Researcher: What surface does this 66-residue minibinder cover on its target, a YCII-related domain-containing protein from Bacillota?

The target sequence is: MSDNTESKTTSKMHFMLKSTPPRTTFHQDMTEEERDIMLNHIAYWTDKQKQGIALVFGPVLNPTAPQGLAIIEVENEAQVPILIAEDPAVITGIMTTEFYPMLATLPNQHA

The starting binder is: SEKIERLRREIEELLDELVDLPEGDRETLEAQFERANSIDDPDVAIYALNWVAFVAEYELKEEERQ

Modelled complex:
């Protein structure tokens, strides 16, 4: 039996995740429950940042279209829906997250 | 505004309570706070300050969990 030459490369892939809050005033009028969900959401993405999966994340400070952003690095696209589905803000329904592939130029490591 | 001043005081209190935060993480959070304080648009300032408060609160809860 021949070796399967369809082995996956170890090349990294990059995606931009865009999270939309339930209303444009969310940052001003969160309920106590919504505040607790947002703490779990931050914990989730902080953990992904520590794992090297989230290269950067945070709010995009556009007052007419507030959104959260994450730039992620994964080994295959199938990981992306799973990462989104496991976000506490998505599980509870307070945020809707879209994702788009992107090309990333990463910083040099020579210092 | 009253909201902005309340958020600033909350963040300052949280930062004072954070004693085990690694230097790089503290430097990042303080830079975000400084950036938020320079924003002229009050709605954008509130948005940025709320984020800083959330991150500071998360970090304090992590210290207390240890």
């Amino acid at each position: 039996m021949s070796d399967n030459t369809e082995s996956k490369t170890t090349s990294k892939m990059h995606f931009m995740l865009k999270s939309t809050p339930p209303r444009t005033t969310f940052h001003q009028d969160m309920t106590e429950e919504e505040r607790d969900i947002m703490l779990n959401h931050i914990a989730y993405w902080t953990d992904k940042q520590k794992q090297g999966i989230a290269l950067v994340f945070g709010p995009v400070l556009n007052p007419t279209a507030p959104q959260g952003l994450a730039i992620i690095e994964v080994e295959n696209e199938a990981q992306v829906p799973i990462l989104i589905a496991e976000d506490p803000a998505v599980i509870t329904g307070i945020m809707t997250t879209e994702f788009y592939p992107m090309l990333a130029t990463l910083p040099n490591q020579h210092a | 505004s009253e909201k902005i001043e309340r958020l600033r005081r909350e963040i300052e209190e949280l930062l004072d309570e954070l004693v085990d935060l690694p230097e790089g993480d503290r430097e990042t959070l303080e830079a975000q706070f400084e950036r938020a304080n320079s924003i002229d648009d009050p709605d954008v300032a509130i948005y940025a300050l709320n984020w800083v408060a959330f991150v500071a609160e998360y970090e304090l809860k992590e210290e207390e969990r240890q």

Modeller: It covers a largely hydrophobic patch, formed by a helical face running from R35 to T46, a strand from F57 to V60, and a loop carrying L61, P63 and P66. The target's H27 and Q28 add polar partners, and the binder lays its third helix across the site. Every structure and outcome we discuss is computed, and none is measured.

Researcher: With the starting binder as the parent sequence, what does I39Y/Y47F do?

Modeller: Binder I39, in a loop, grazes target L61. Y47, on helix 3, rests against target H27, P59, V60, L61 and P66 and hydrogen-bonds to the Q67 backbone. The pair ranks about the same and is not kept. Y39 packs against L61, while F47 keeps the ring's contacts, adds target N62 and loses the hydrogen bond. That bond seems dispensable, unless the edits offset each other.

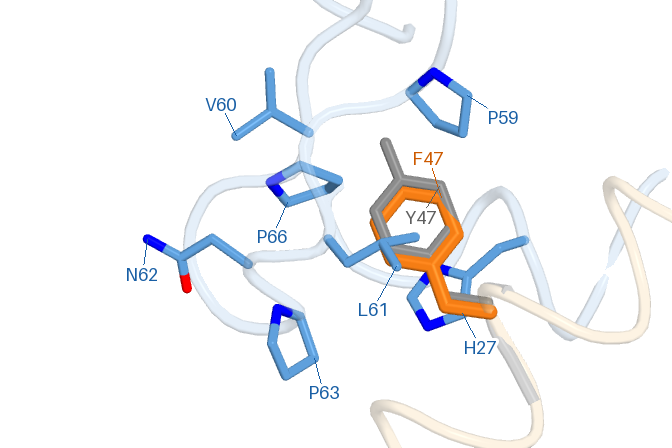
Y47F is shown near target H27, P59, L61 and P66, with the old side chain gray, the new one orange and target residues blue. In every panel, a dashed line is a polar contact in that particular model; only those that persist from model to model count as bonds in the text.

Researcher: What about V44Q?

Modeller: Binder V44, early in helix 3, touches P63 in the target's loop. The edit ranks worse. Glutamine retains P63, packs against target L61 and hydrogen-bonds to its backbone, and binder K3 gains a bond to the target's Q28 backbone. Perhaps these bonds do not repay the cost of stripping water from an amide beside a hydrophobic loop.

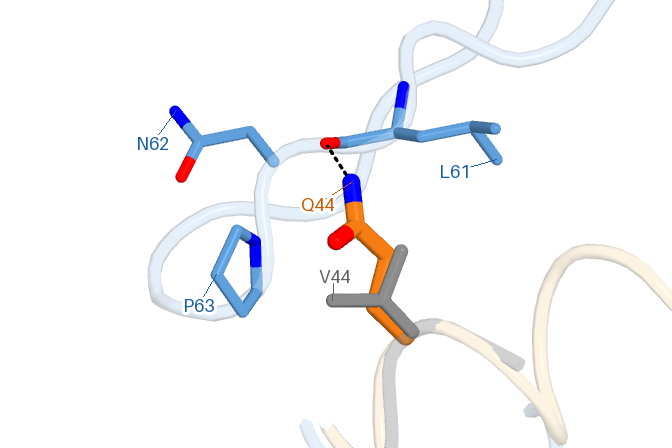
V44Q is shown beside target L61, N62 and P63.

Researcher: How does F54Y/Y58W fare?

Modeller: Both sit farther along helix 3, F54 among target M30, R35, M38, L39 and I42, and Y58 against target I42, A43 and T46. The calculation strongly disfavors the pair. It yields no reliable bound arrangement, so there are no new contacts to describe. Larger rings may crowd the target's helix, but neither edit can be blamed alone.

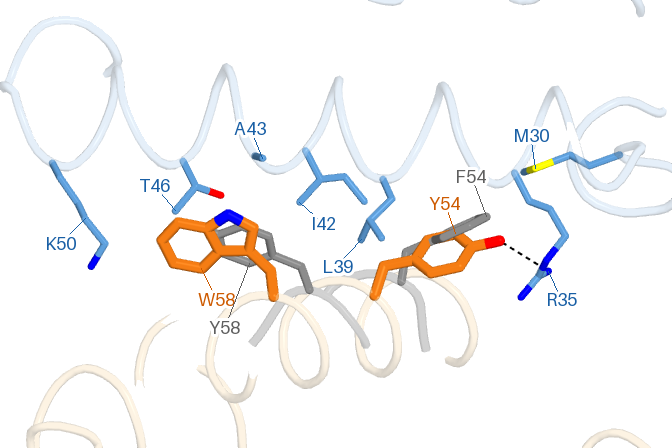
F54Y/Y58W is shown with target M30, R35, L39, I42, A43 and T46.

Researcher: And Y47M?

Modeller: The binder's tyrosine lies between target H27 and the strand and loop, bonded to the Q67 backbone. Replacing it is predicted to boost binding, and M47 enters the parent sequence. Methionine keeps target H27, L61 and P66, gives up P59, V60 and the hydrogen bond, and reaches N62 and P63. Elsewhere, binder K3 touches target Q28 and bonds to its backbone, and binder V44 gains target L61. A flexible hydrophobic chain probably follows this loop better than a rigid ring does.

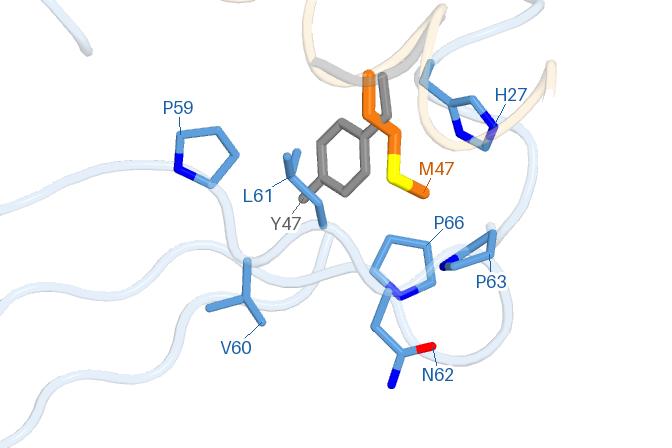
Y47M is shown among target H27, P59, L61, P63 and P66.

Researcher: What comes of T28Q/Y58V?

Modeller: Binder T28, on helix 2, has no lasting target contact, and Y58 now touches target A43 and T46. This step ranks better, and both edits carry forward. The new glutamine also lacks a steady partner, whereas V58 sits against target L39, I42 and A43. Binder D43 gains a hydrogen bond to target H27, and binder K3 stops packing against target Q28. A compact valine fitting the hydrophobic helix face is the likelier explanation, though the step does not isolate it.

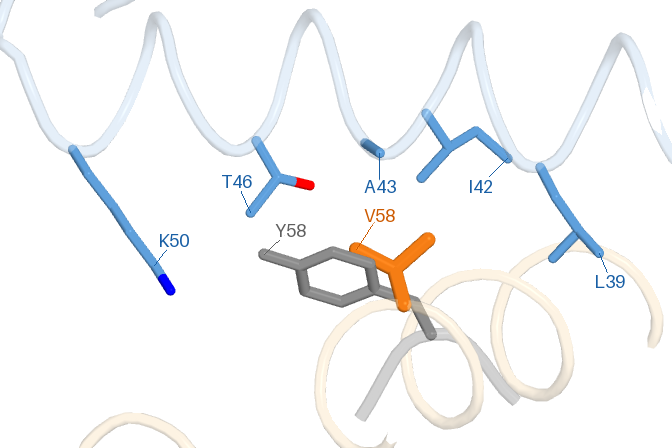
Y58V is shown against target L39, I42, A43 and T46.

Researcher: What happens with F54M?

Modeller: Binder F54 is surrounded by target M30, R35, M38, L39 and I42. With methionine the design is more likely to bind, by the model, so it becomes the parent sequence. M54 touches the same residues, while binder I46 gains target Q28 and binder V55 gains target I42. A more pliable side chain may let the whole helix settle closer.

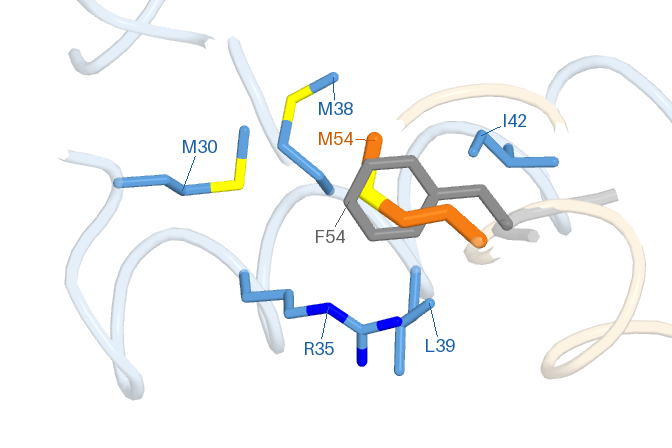
F54M is shown among target M30, R35, M38, L39 and I42.

Researcher: How does I46S compare?

Modeller: Binder I46, on helix 3, leans on target H27 and Q28. The ranking hardly moves, and the parent sequence stays. Serine only brushes H27, and binder D43 stops packing against that histidine, while binder K3 bonds to its backbone. Hydrophobic bulk appears optional at this polar part of the site.

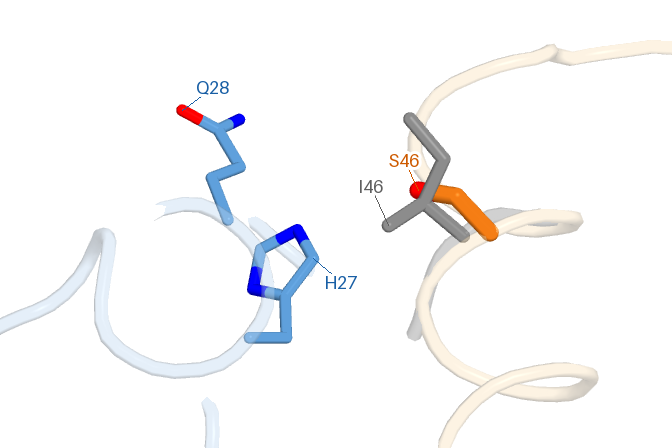
I46S is shown beside target H27 and Q28.

Researcher: What does M54L do?

Modeller: Binder M54 fills the space among target M30, R35, M38, L39 and I42. Leucine ranks about level, so methionine remains. L54 keeps those partners except M38. Binder D43 and I46 lose some packing at target H27 and Q28, and binder N50 loses its bond to the H27 backbone. A nonaromatic hydrophobic side chain with enough reach seems to suffice.

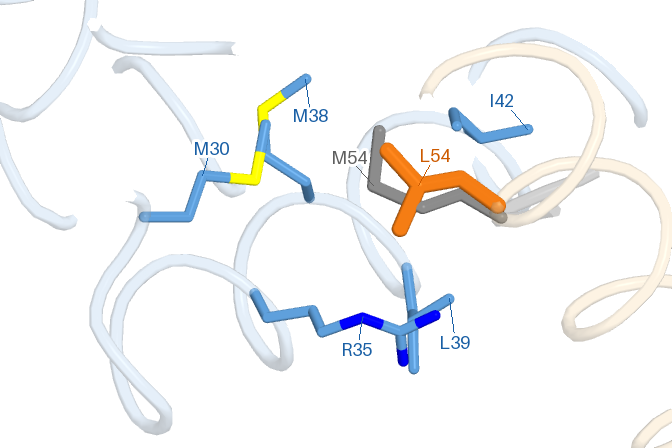
M54L is shown with target M30, R35, M38, L39 and I42.

Researcher: And A31G?

Modeller: Binder A31 sits on helix 2 without a steady target partner. Predicted binding is essentially unchanged, and the edit is left out. Glycine makes no lasting contact either. It generally destabilizes helices, but no such cost is apparent in this ranking.

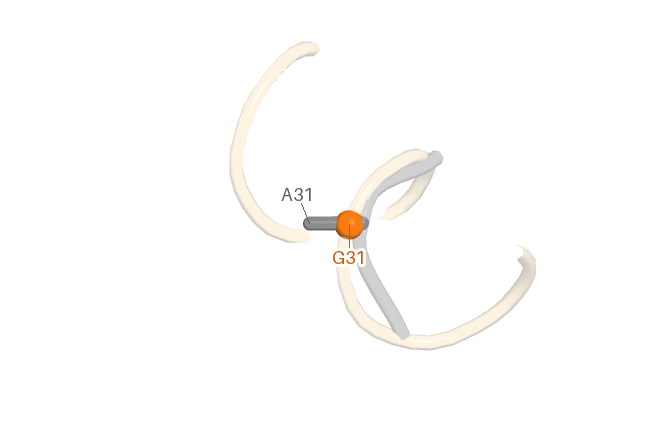
A31G is shown with no target residue near enough to draw.

Researcher: What is the effect of K3Y?

Modeller: Binder K3, on helix 1, hydrogen-bonds to the target's Q28 backbone. The calculation has no real preference, so lysine stays. Tyrosine finds no stable contact, and binder D43, I46 and M54 lose packing against target H27, Q28 and M38, respectively. The lysine's bond probably contributes little.

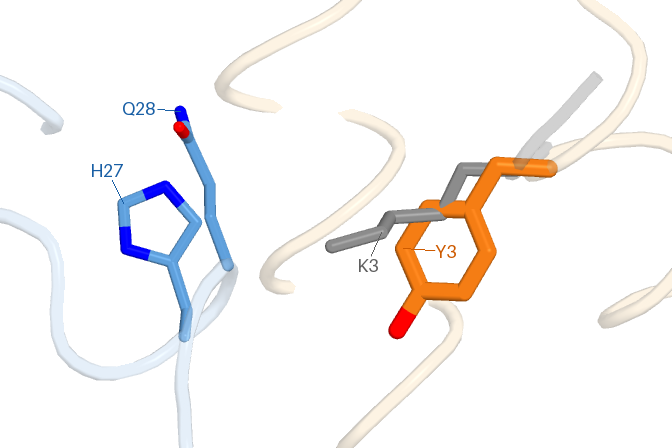
K3Y is shown near target H27 and Q28.

Researcher: And K3E, at the same position?

Modeller: This reverses the charge of the side chain bonded to target Q28. It ranks alongside the parent sequence and is not adopted. Glutamate has no steady target partner, and binder I46 loses Q28. This suggests that neither the bond nor the positive charge matters much.

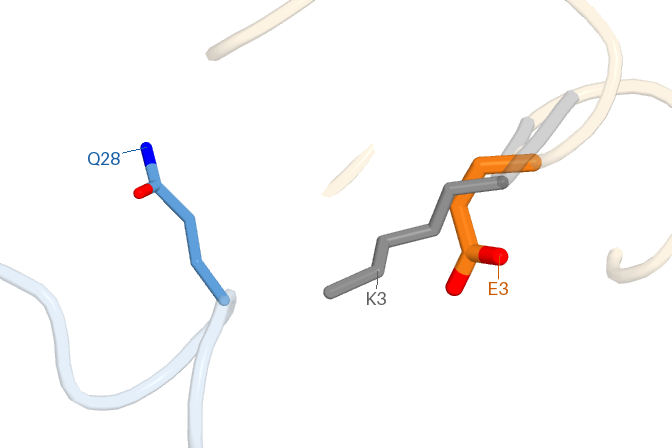
K3E is shown near target Q28.

Researcher: How about D43T?

Modeller: Binder D43, early in helix 3, hydrogen-bonds to target H27 and Q28 and packs against H27. By the model, the variant is about as likely to bind, and D43 is retained. Threonine trades those contacts for packing against target P63. The new contact may compensate, or the bonds may be worth little because water competes for them.

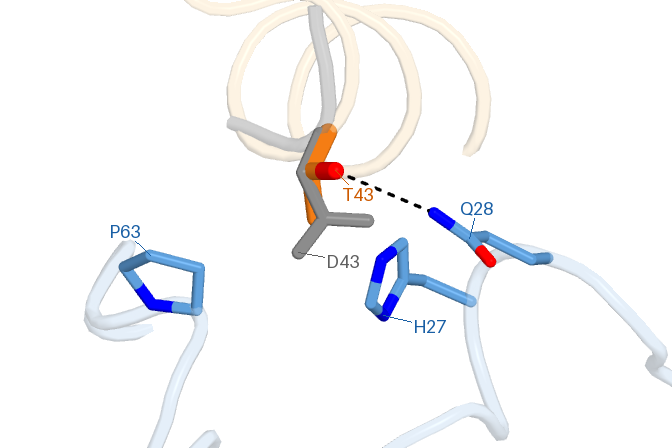
D43T is shown with target H27, Q28 and P63.

Researcher: Where does V58W land?

Modeller: Binder V58 rests on target L39, I42 and A43. Tryptophan is predicted to diminish binding, so valine stays. W58 touches target I42, A43 and T46, as the original tyrosine does in the starting design, and misses L39. Binder M54 also loses I42. A large ring probably fits this helical face poorly and disturbs the neighboring packing.

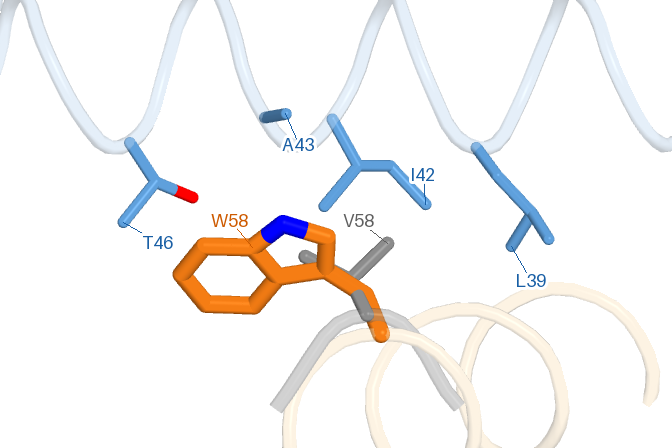
V58W is shown against target L39, I42, A43 and T46.

Researcher: What does A48M/K61R bring?

Modeller: On binder helix 3, A48 touches target L61 and K61 just skims target L39. The step ranks much the same, and neither edit is kept. M48 still meets L61, and R61 forms a salt bridge with target D36, while binder D43 and I46 lose packing at target H27 and Q28, respectively. Salt bridges exposed to water often add little, although the two edits could also cancel.

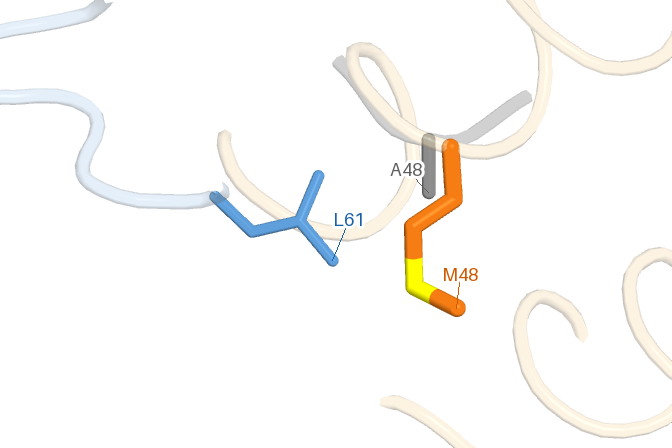
A48M is shown beside target L61.

Researcher: What about V44I/M54V?

Modeller: Binder V44 lies against target L61 and P63, and M54 against target M30, R35, M38, L39 and I42. This pair ranks far worse. I44 keeps the same partners, but V54 reaches only L39 and I42. Binder D43 also lets go of target H27, and binder V55 of target I42. Valine is probably too short at position 54, where leucine and methionine both reach M30 and R35, but a cost from V44I cannot be excluded.

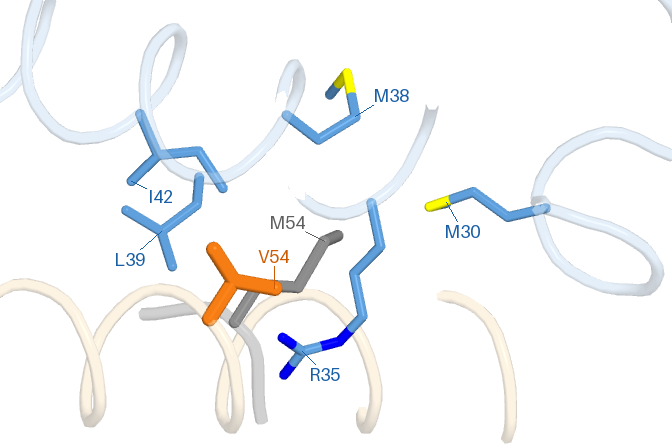
M54V is shown among target M30, R35, M38, L39 and I42.

Researcher: How does A48Y do?

Modeller: The methyl group of binder A48 meets target L61. Tyrosine is disfavored by the calculation. It still touches L61, but binder D43 and I46 both lose hold of target H27. The rigid ring may displace the helix in a way that methionine, tolerated alongside K61R, can avoid by bending.

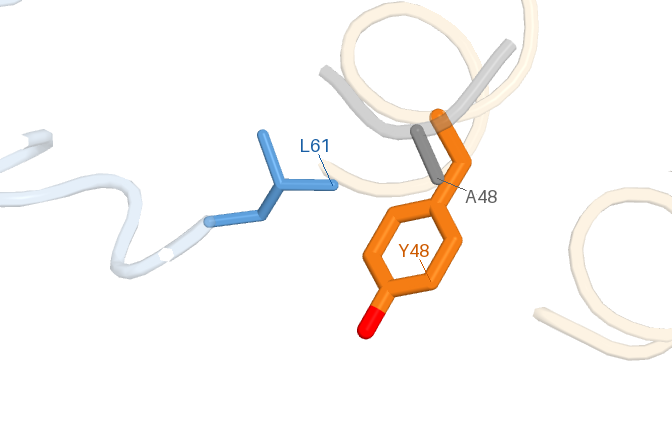
A48Y is shown beside target L61.

Researcher: And E64R?

Modeller: Binder E64, near the end of helix 3, has no persistent contact with the target. The ranking stays about where it is, as does the parent sequence. Arginine finds no partner either, which likely explains the indifference to charge.

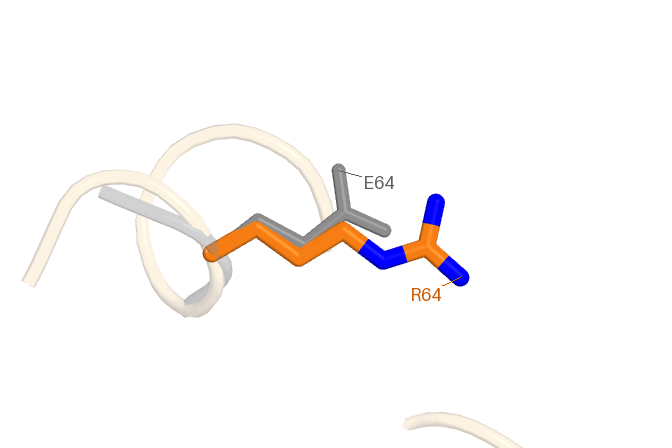
E64R is shown with no target residue close enough to include.

Researcher: What does W51G do?

Modeller: Binder W51, in the middle of helix 3, spans I42 on the target's helix and F57, G58 and P59 on its strand. With glycine, the design is less likely to bind, by the model. G51 has no steady contact, and binder M54 and V55 lose target M38 and I42, respectively. Removing the ring probably leaves a hydrophobic gap, and glycine may also loosen the helix.

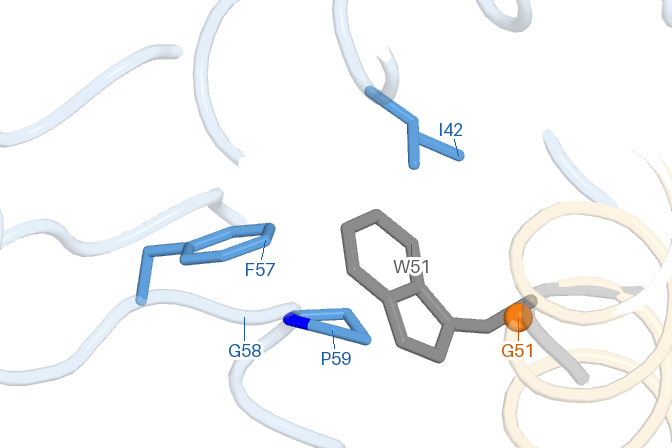
W51G is shown with target I42, F57, G58 and P59.

Researcher: Which design ranks best overall?

Modeller: The one carrying T28Q/Y47M/F54M/Y58V. It ranks far better than the start, and its interface is predicted with confidence.

Its sequence is: SEKIERLRREIEELLDELVDLPEGDREQLEAQFERANSIDDPDVAIMALNWVAMVAEVELKEEERQ

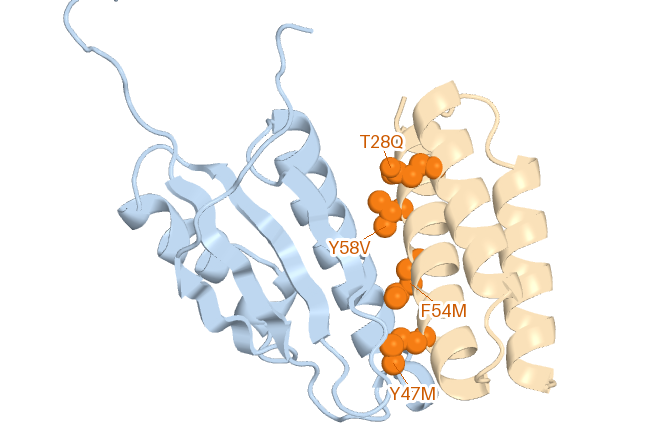
The whole final complex is shown with the target pale blue, the binder pale orange and side chains that differ from the start as orange spheres.

Researcher: So what does this target want from a binder?

Modeller: The predictions favor a helix whose hydrophobic face is sized to the surface. Against the target's L61 and P63 loop, they favor valine at binder position 44, flexible methionine at 47 and alanine at 48, where methionine also seems tolerated. Binder W51 supplies a broad ring between the target's helix and strand. Binder position 54 suits methionine or leucine, long enough to reach target M30 and R35, and 58 appears to suit compact valine against target L39, I42 and A43.

Around that core, the binder's K3, D43 and I46 can each be replaced with little predicted effect. Binder E10 and E57 form salt bridges with target R35, but no step tests their worth. The calculation argues against glutamine at binder position 44, large rings at 48 or 58, glycine at 51 and probably a short side chain at 54. Overall, it appears to reward hydrophobic fit more than added bulk or extra hydrogen bonds.